# Side-chain swaps in a minibinder against a histidine phosphotransferase

The target was a histidine phosphotransferase from Alphaproteobacteria.

Target sequence: MIQPSNALRLKVGGGRLGAIDPAAIAKAEAALKSLSGNFTQWLNDEITKLDTARQAVRAEGPDAANMESLYLRAHDLKGLGATYGFPLITRIAGLLCRLIDDKAKRLETPMGLIDAHIDAIKAAVRDDIKTDDHPVGKILVQELESRIRELGA

Starting binder sequence: SRELAKYLKLTKEEVLEVIILLIIEVKEAENEDEIQEIRDLFDLLIKNNPDHRAFIMAYKKMARIIFERKMAQ

Predicted starting complex, target first:
Amino acid sequence: MIQPSNALRLKVGGGRLGAIDPAAIAKAEAALKSLSGNFTQWLNDEITKLDTARQAVRAEGPDAANMESLYLRAHDLKGLGATYGFPLITRIAGLLCRLIDDKAKRLETPMGLIDAHIDAIKAAVRDDIKTDDHPVGKILVQELESRIRELGA
Amino acid sequence: SRELAKYLKLTKEEVLEVIILLIIEVKEAENEDEIQEIRDLFDLLIKNNPDHRAFIMAYKKMARIIFERKMAQ
Repeated sequence: MIQPSNALRLKVGGGRLGAIDPAAIAKAEAALKSLSGNFTQWLNDEITKLDTARQAVRAEGPDAANMESLYLRAHDLKGLGATYGFPLITRIAGLLCRLIDDKAKRLETPMGLIDAHIDAIKAAVRDDIKTDDHPVGKILVQELESRIRELGA
Repeated sequence: SRELAKYLKLTKEEVLEVIILLIIEVKEAENEDEIQEIRDLFDLLIKNNPDHRAFIMAYKKMARIIFERKMAQ
């Protein structure tokens, strides 16, 4: 929700936010909306960072530093996916975060399962699959969840 | 806006409302010192609301672009 709430107005001194010119609020909201054409490119930039972190793990073998870097990139995508118009990516990145959040267990996580999550994220953007209500999005999430359950995570 | 950025227990909706106030300030910023002060407020908001870190950072990125487009006109 972009509009101020009554609770927030009370917190900021009895309506201080409500004293802001509605035209200024509308102009700020319009400026933010005008950037929506950039969202897919910015999401791809973040996915590239995640993929680079994956390639480092593959090239070097998993260690504390490169698995932490991978985790942080997944965590950023979890926070950004829905904001950039892809709640499915938030969902899949969230699964990946839970898979590798334990610093001891992450070192033994099958690389193929990490690959499956990242490849699903890349496929979602490539094919413009935004939610897990989409038939393909639903299948991607179900398959990843199934493989995670088989691992015992 | 500075006072709002200090609050620790904002909901996501309340964080967004603070972000809108910061974007209003971005549209009035005329130089790098002014935009940097606003970006420091984004950082304070992140520090005090870590559960919303990536959400706030996305809008911090948008704030910089809005400023740059304004200055290029």

All structures and binding effects described here were predicted by computation, and none is an experimental finding.

## Leu4→Met + Glu13→Tyr

The first variant changed binder Leu4, which rested against target Val12 from helix 1, and binder Glu13, which had no regular partner. It underperformed the starting design in silico by a wide margin, and no reliable binding pose emerged. Flexible methionine may have fitted the valine less well, but either swap could have been responsible. The starting design remained the current lead.

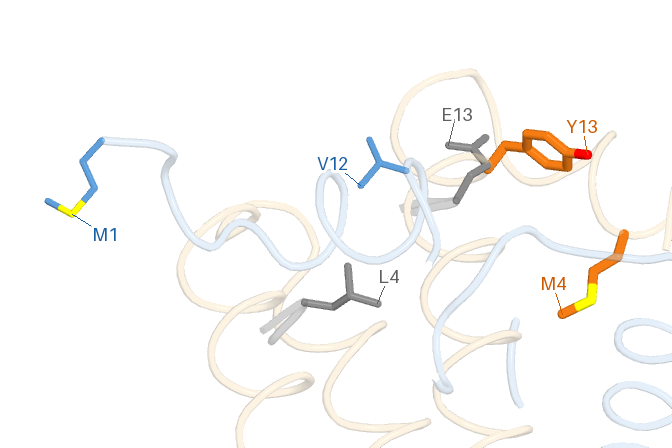
Leu4→Met + Glu13→Tyr, with old side chains in gray, new ones in orange, and target Met1 and Val12 in blue. These views use one predicted model apiece and draw its polar contacts as dashes; only those that persist from model to model count as bonds in the text.

## Ile66→Lys

In binder helix 4, Ile66 sat against target Ala31, Leu32 and Leu35. Swapping it for lysine was predicted to be strongly deleterious, and the binder could no longer be placed with confidence. That patch is nonpolar, so it probably offered nothing to repay the cost of stripping water from a charged group.

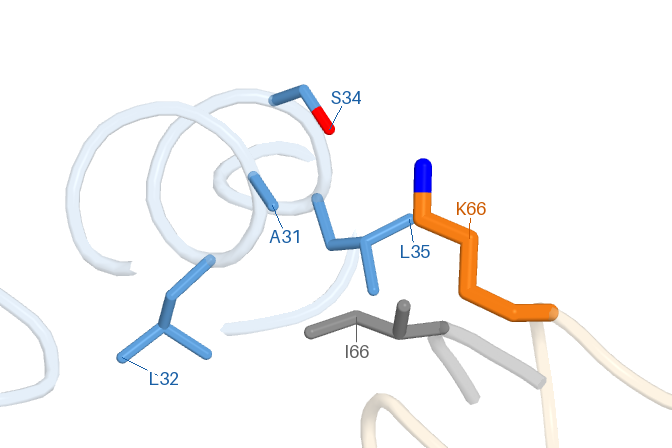
Ile66→Lys beside target Ala31, Leu32, Ser34 and Leu35.

## Ser1→Leu + Lys61→Tyr

Binder Ser1 made no lasting contact, whereas Lys61 lay against target Trp42. With leucine and tyrosine in their places, the modelled interface deteriorated sharply, leaving no trustworthy pose. Position 61 was the likelier cause because it faced the target, although the pair did not separate the effects.

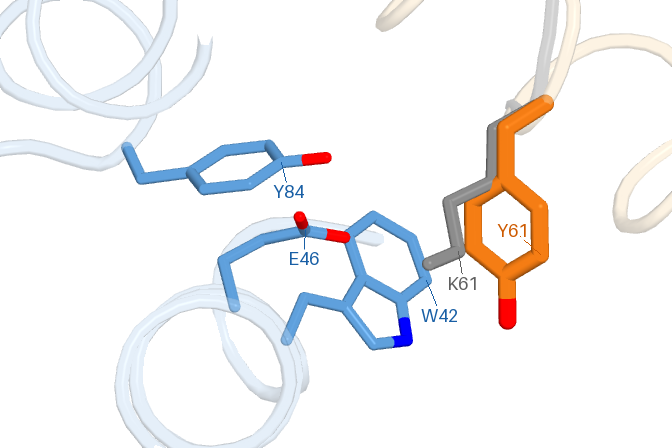
Lys61→Tyr overlaid on the current lead's pose, with target Trp42, Glu46 and Tyr84.

## Lys61→Met

This swap changed only the binder lysine beside target Trp42, keeping a long, flexible chain while removing its charge. The variant fell far behind the current lead in silico, with no dependable pose. A greasy chain alone was apparently insufficient. The positive charge may have complemented nearby target Glu46, though no salt bridge had been modelled there.

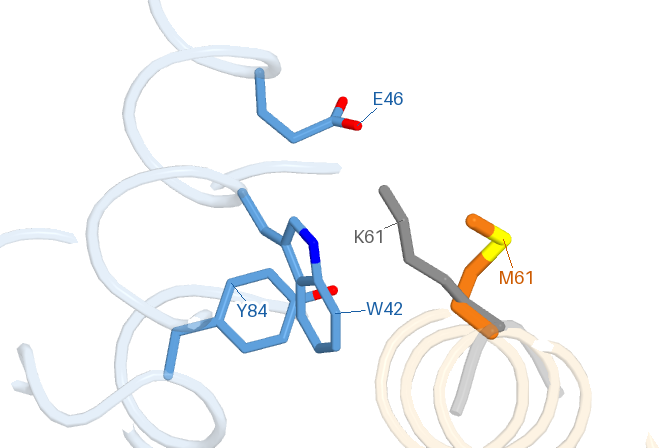
Lys61→Met on the current lead's pose, near target Trp42, Glu46 and Tyr84.

## Glu17→Phe + Ile66→Phe

Glu17, in binder helix 2, touched target Gln3, Pro4, Ser5, Leu8 and Leu17 and hydrogen-bonded to the Ser5 backbone. Binder Ile66 covered the patch around target Leu32. Phenylalanine at both positions was predicted to be highly deleterious, and the binder's placement became uncertain. A phenyl ring cannot reproduce glutamate's hydrogen bond, and it may also have been too bulky at position 66.

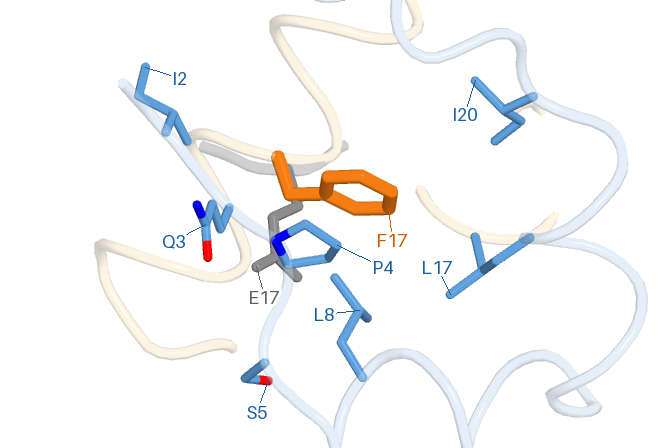
Glu17→Phe among target residues including Gln3, Pro4, Ser5 and Leu8.

## Glu3→Asp + Arg53→Glu

Binder Glu3 only grazed target Arg16, while binder Arg53 formed a salt bridge with target Asp76. When the first was shortened and the second reversed in charge, the modelled interface deteriorated badly. Neither new residue held a contact, and the binder shifted, bringing its Met62 against target Tyr84. Replacing an attractive charge pair with two acids was the most plausible cause.

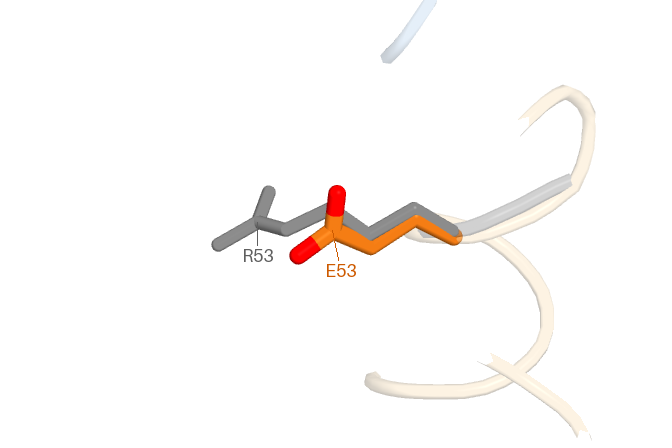
Arg53→Glu with the binders overlaid and no target residue close enough to draw.

## Glu3→Tyr

Here binder Glu3, at the fringe of target Arg16, became tyrosine. The swap was predicted to be neutral and was not kept. Tyrosine found no steady partner. This tolerance suggested that position 3 mattered little, and that Arg53→Glu had done the damage in the previous pair.

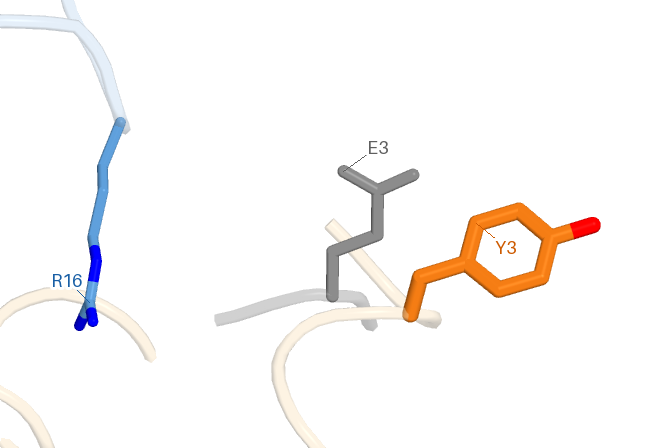
Glu3→Tyr near target Arg16.

## Leu16→Val + Lys61→Asp

Binder Leu16 leaned on target Ile2, and binder Lys61 on target Trp42. The variant carrying valine and aspartate underperformed heavily in silico and yielded no credible pose. Like tyrosine and methionine before it, aspartate removed the positive charge at position 61, which may explain the shared outcome. Valine's shorter reach could also have contributed.

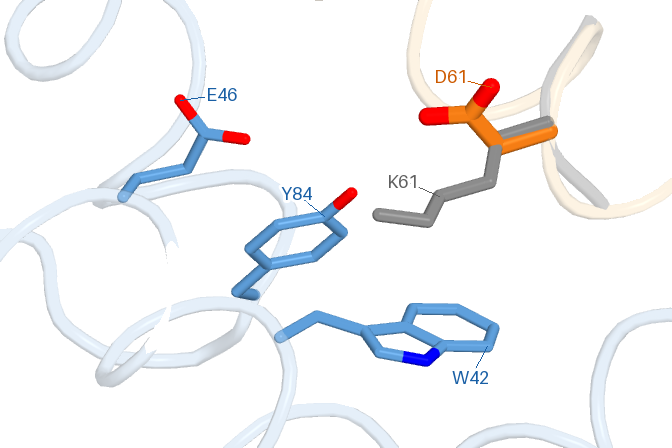
Lys61→Asp superimposed on the current lead's pose, with target Trp42, Glu46 and Tyr84.

## Arg39→Leu

Arg39, in binder helix 3, had no consistent contact with the target. Leucine there was predicted to be beneficial, and this variant became the current lead. The new residue did not engage the target either, so the contacts did not explain the gain. An effect on the binder's own fold was one possibility.

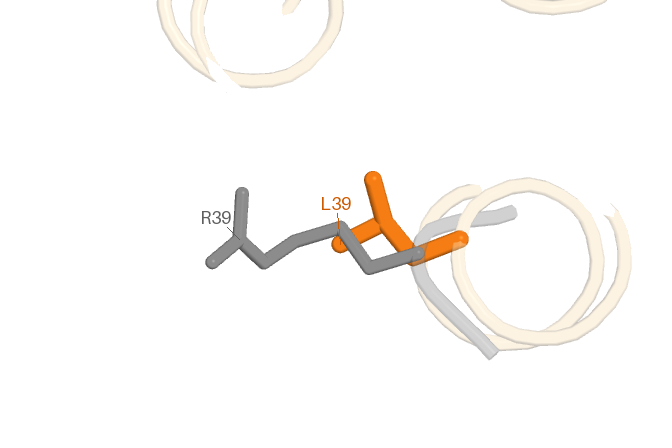
Arg39→Leu, with no target residue within drawing distance.

## Asp51→Glu + Ala54→Gly

Asp51 lay in a binder loop without a regular partner, and in the current lead Ala54 pressed against target Asp76 and Leu80. With glutamate and glycine installed, the modelled interface improved greatly, and both swaps were carried forward.

Glu51 just brushed target His75, and Gly54 lightly touched target Asp76, Gly79 and Leu80. Firmer contacts appeared further along helix 4, where binder Met57, Ala58 and Arg69 met target Asp76, Thr83 and Leu35, respectively. Removing alanine's methyl group may have let the helix settle closer, but neither swap was tested alone.

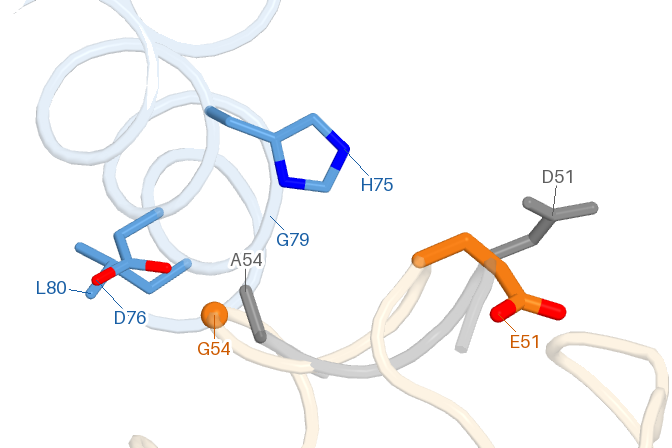
Asp51→Glu + Ala54→Gly facing target His75, Asp76, Gly79 and Leu80.

## Leu10→Asp + Glu17→Phe

Binder Leu10 rested on target Lys11, while binder Glu17 contacted target Pro4, Ser5 and Leu8 and retained its backbone hydrogen bond. Introducing aspartate and phenylalanine was predicted to be severely deleterious. Asp10 held no contact, and Phe17 lay against target Lys11 and Ile20 in an altered pose. Binder Leu4, Tyr7 and Lys27 lost their partners. Both variants containing Phe17 had fared poorly, consistent with a need for the hydrogen bond, though neither isolated that swap.

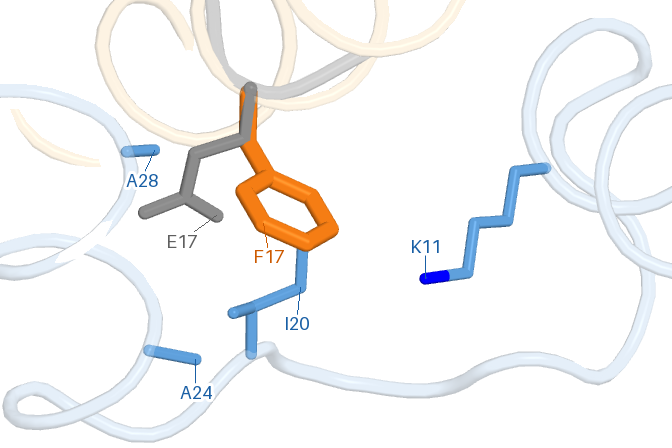
Glu17→Phe with the binders overlaid, near target Lys11, Ile20, Ala24 and Ala28.

## Leu16→Ala + Arg53→Lys

This pair trimmed the binder leucine on target Ile2 and put lysine in place of the arginine bridging to target Asp76. In silico, it greatly underperformed the current lead. Ala16 scarcely reached Ile2, and Lys53 made no stable contact. Other contacts were rearranged, including a new hydrogen bond from the binder's Ala58 backbone to target Tyr84. The salt bridge seemed to need arginine's reach and broad guanidinium group as well as its charge, although lost packing at position 16 may have shared the blame.

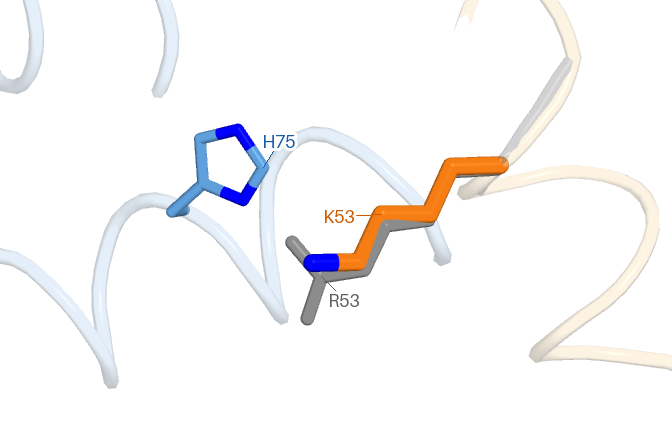
Arg53→Lys in superimposed binders, with target His75.

## Ile65→Ala

Binder Ile65 touched target Leu35 and Trp42. Cutting it back to alanine left the modelled interface about as good as before, and the current lead kept isoleucine. Ala65 still reached both partners, suggesting that bulk was dispensable here. Elsewhere, binder Arg69 gained a hydrogen bond to target Ser34, while binder Ile20 lost touch with target Ile25.

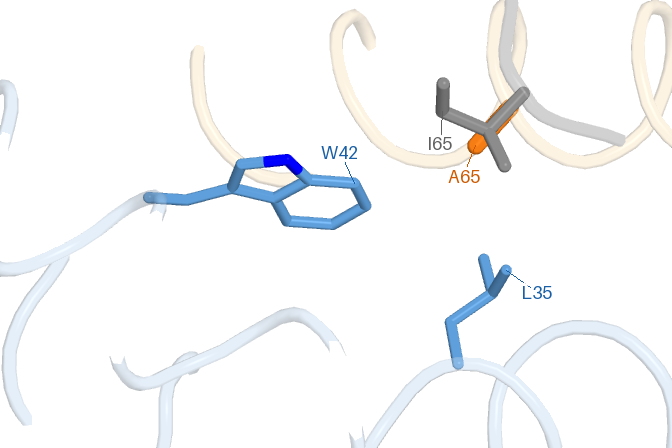
Ile65→Ala against target Leu35 and Trp42.

## Ser1→Val + Ile24→Leu

Valine replaced the binder's unengaged Ser1, and leucine replaced Ile24, which sat on target Ala24 and Ile25. The combination was predicted to be deleterious. Leu24 touched target Ala24 and Ala28 but no longer Ile25, and binder Lys27 parted from target Lys27. Leucine and isoleucine differ only in branching, so shape may have mattered, with the caveat that position 1 changed too.

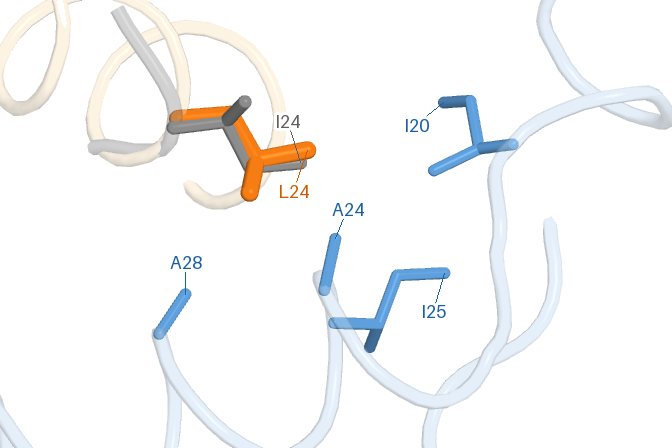
Ile24→Leu among target Ile20, Ala24, Ile25 and Ala28.

## Tyr59→Thr

In the current lead, Tyr59 spanned target Leu32 and Thr83. The modelled interface deteriorated drastically when threonine alone was substituted, and no pose could be assigned reliably. The small side chain probably could not fill the space that the ring had occupied between those residues.

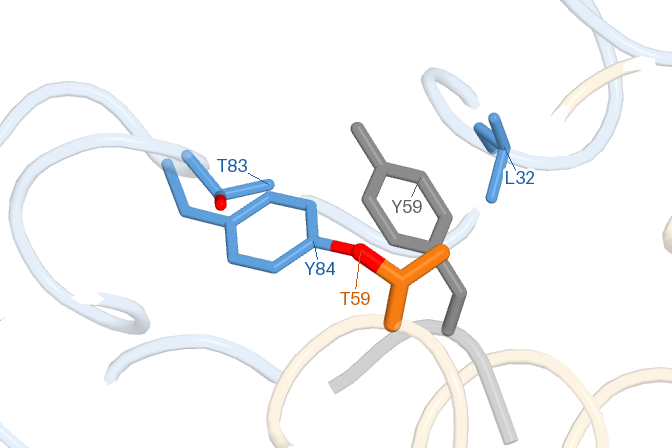
Tyr59→Thr with target Leu32, Thr83 and Tyr84.

## Ile24→Met + Ile66→Trp

Two binder isoleucines changed together: Ile24, on target Ala24 and Ile25, and Ile66, on target Ala31, Leu32 and Leu35. The variant underperformed by a large margin in silico. Met24 kept only Ala24, Trp66 kept only Ala31, and the binder moved, detaching its Leu4, Tyr7 and Lys27. Tryptophan may have wedged the surfaces apart. Along with the lysine and phenylalanine variants, this suggested that position 66 suited a compact, nonpolar residue, although Met24 could have added to the loss.

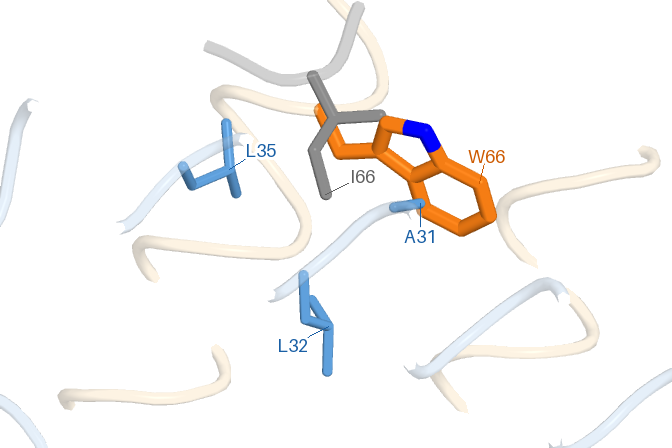
Ile66→Trp beside target Ala31, Leu32 and Leu35.

## Leu10→Ala

The binder's loop residue Leu10, which lay along target Lys11, was shortened to alanine. The predicted effect was neutral, so the current lead stood. Both Ala10 and binder Tyr7 lacked steady contact with Lys11 afterwards, implying that this packing contributed little.

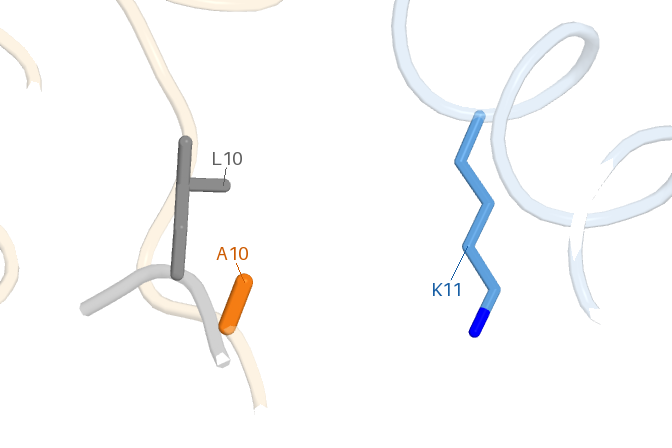
Leu10→Ala near target Lys11.

## Lys27→Leu + Phe55→Met

Binder Lys27 lay against the target's own Lys27, and binder Phe55 skimmed target Gly79, Leu80 and Thr83. With leucine and methionine, the variant outperformed the current lead in silico and replaced it.

Leu27 kept the contact with target Lys27 and added Ala28, while Met55 touched the same residues as lightly as phenylalanine had. Some packing by binder Tyr7, Met57 and Met62 was lost. Leucine plausibly relieved repulsion between like charges while covering more nonpolar surface, but its share could not be separated from methionine's.

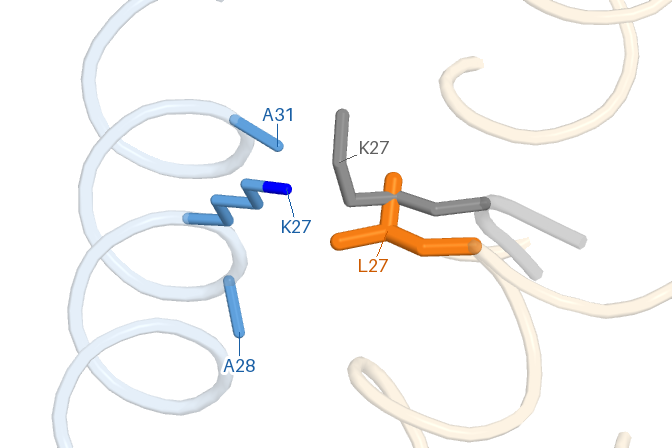
Lys27→Leu facing target Lys27, Ala28 and Ala31.

## Arg39→Leu + Asp51→Glu + Ala54→Gly + Lys27→Leu + Phe55→Met

The best design overall combined these five swaps. It far outperformed the starting binder in silico, and its interface was predicted with confidence.

Final binder sequence: SRELAKYLKLTKEEVLEVIILLIIEVLEAENEDEIQEILDLFDLLIKNNPEHRGMIMAYKKMARIIFERKMAQ

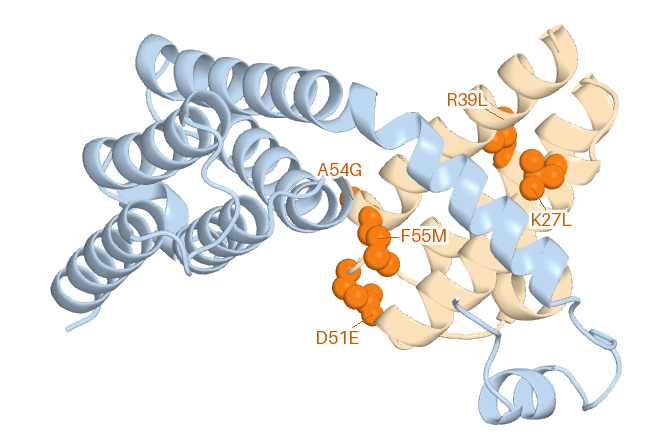
The whole final complex, with the target in pale blue, the binder in pale orange and side chains that differ from the start as orange spheres.

## What this target wants from a binder

The predictions favored a nonpolar core supplied by binder helices 2 and 4. In helix 4, Tyr59, Met62 and Ile66 together covered target Ala31, Leu32, Leu35, Phe39, Trp42 and Thr83. A large ring was preferred to threonine at position 59 and a compact aliphatic chain suited 66, while 65 tolerated alanine. In helix 2, Ile20, Ile23 and Ile24 met target Ile2, Ala24, Ile25, Ala28 and Leu32. Binder positions 20, 23 and 62 were never varied, so their importance rested on contacts alone.

Around that core, the favored designs kept specific charged residues: Glu17 hydrogen-bonded to target Ser5, Arg53 paired with target Asp76, and Lys61 lay along target Trp42. Binder Glu14, also untested, formed a salt bridge with target Lys11. Predicted gains came from binder Leu39 away from the interface, from Glu51 with Gly54, and from Leu27 with Met55.

The clearest things to avoid, each modelled as a single swap, were lysine at binder position 66, threonine at 59 and uncharged methionine at 61. With less certainty, the paired swaps also argued against aromatic rings at 17 or 66, shrinking Leu16, and replacing Ile24 or Arg53, even with close chemical relatives.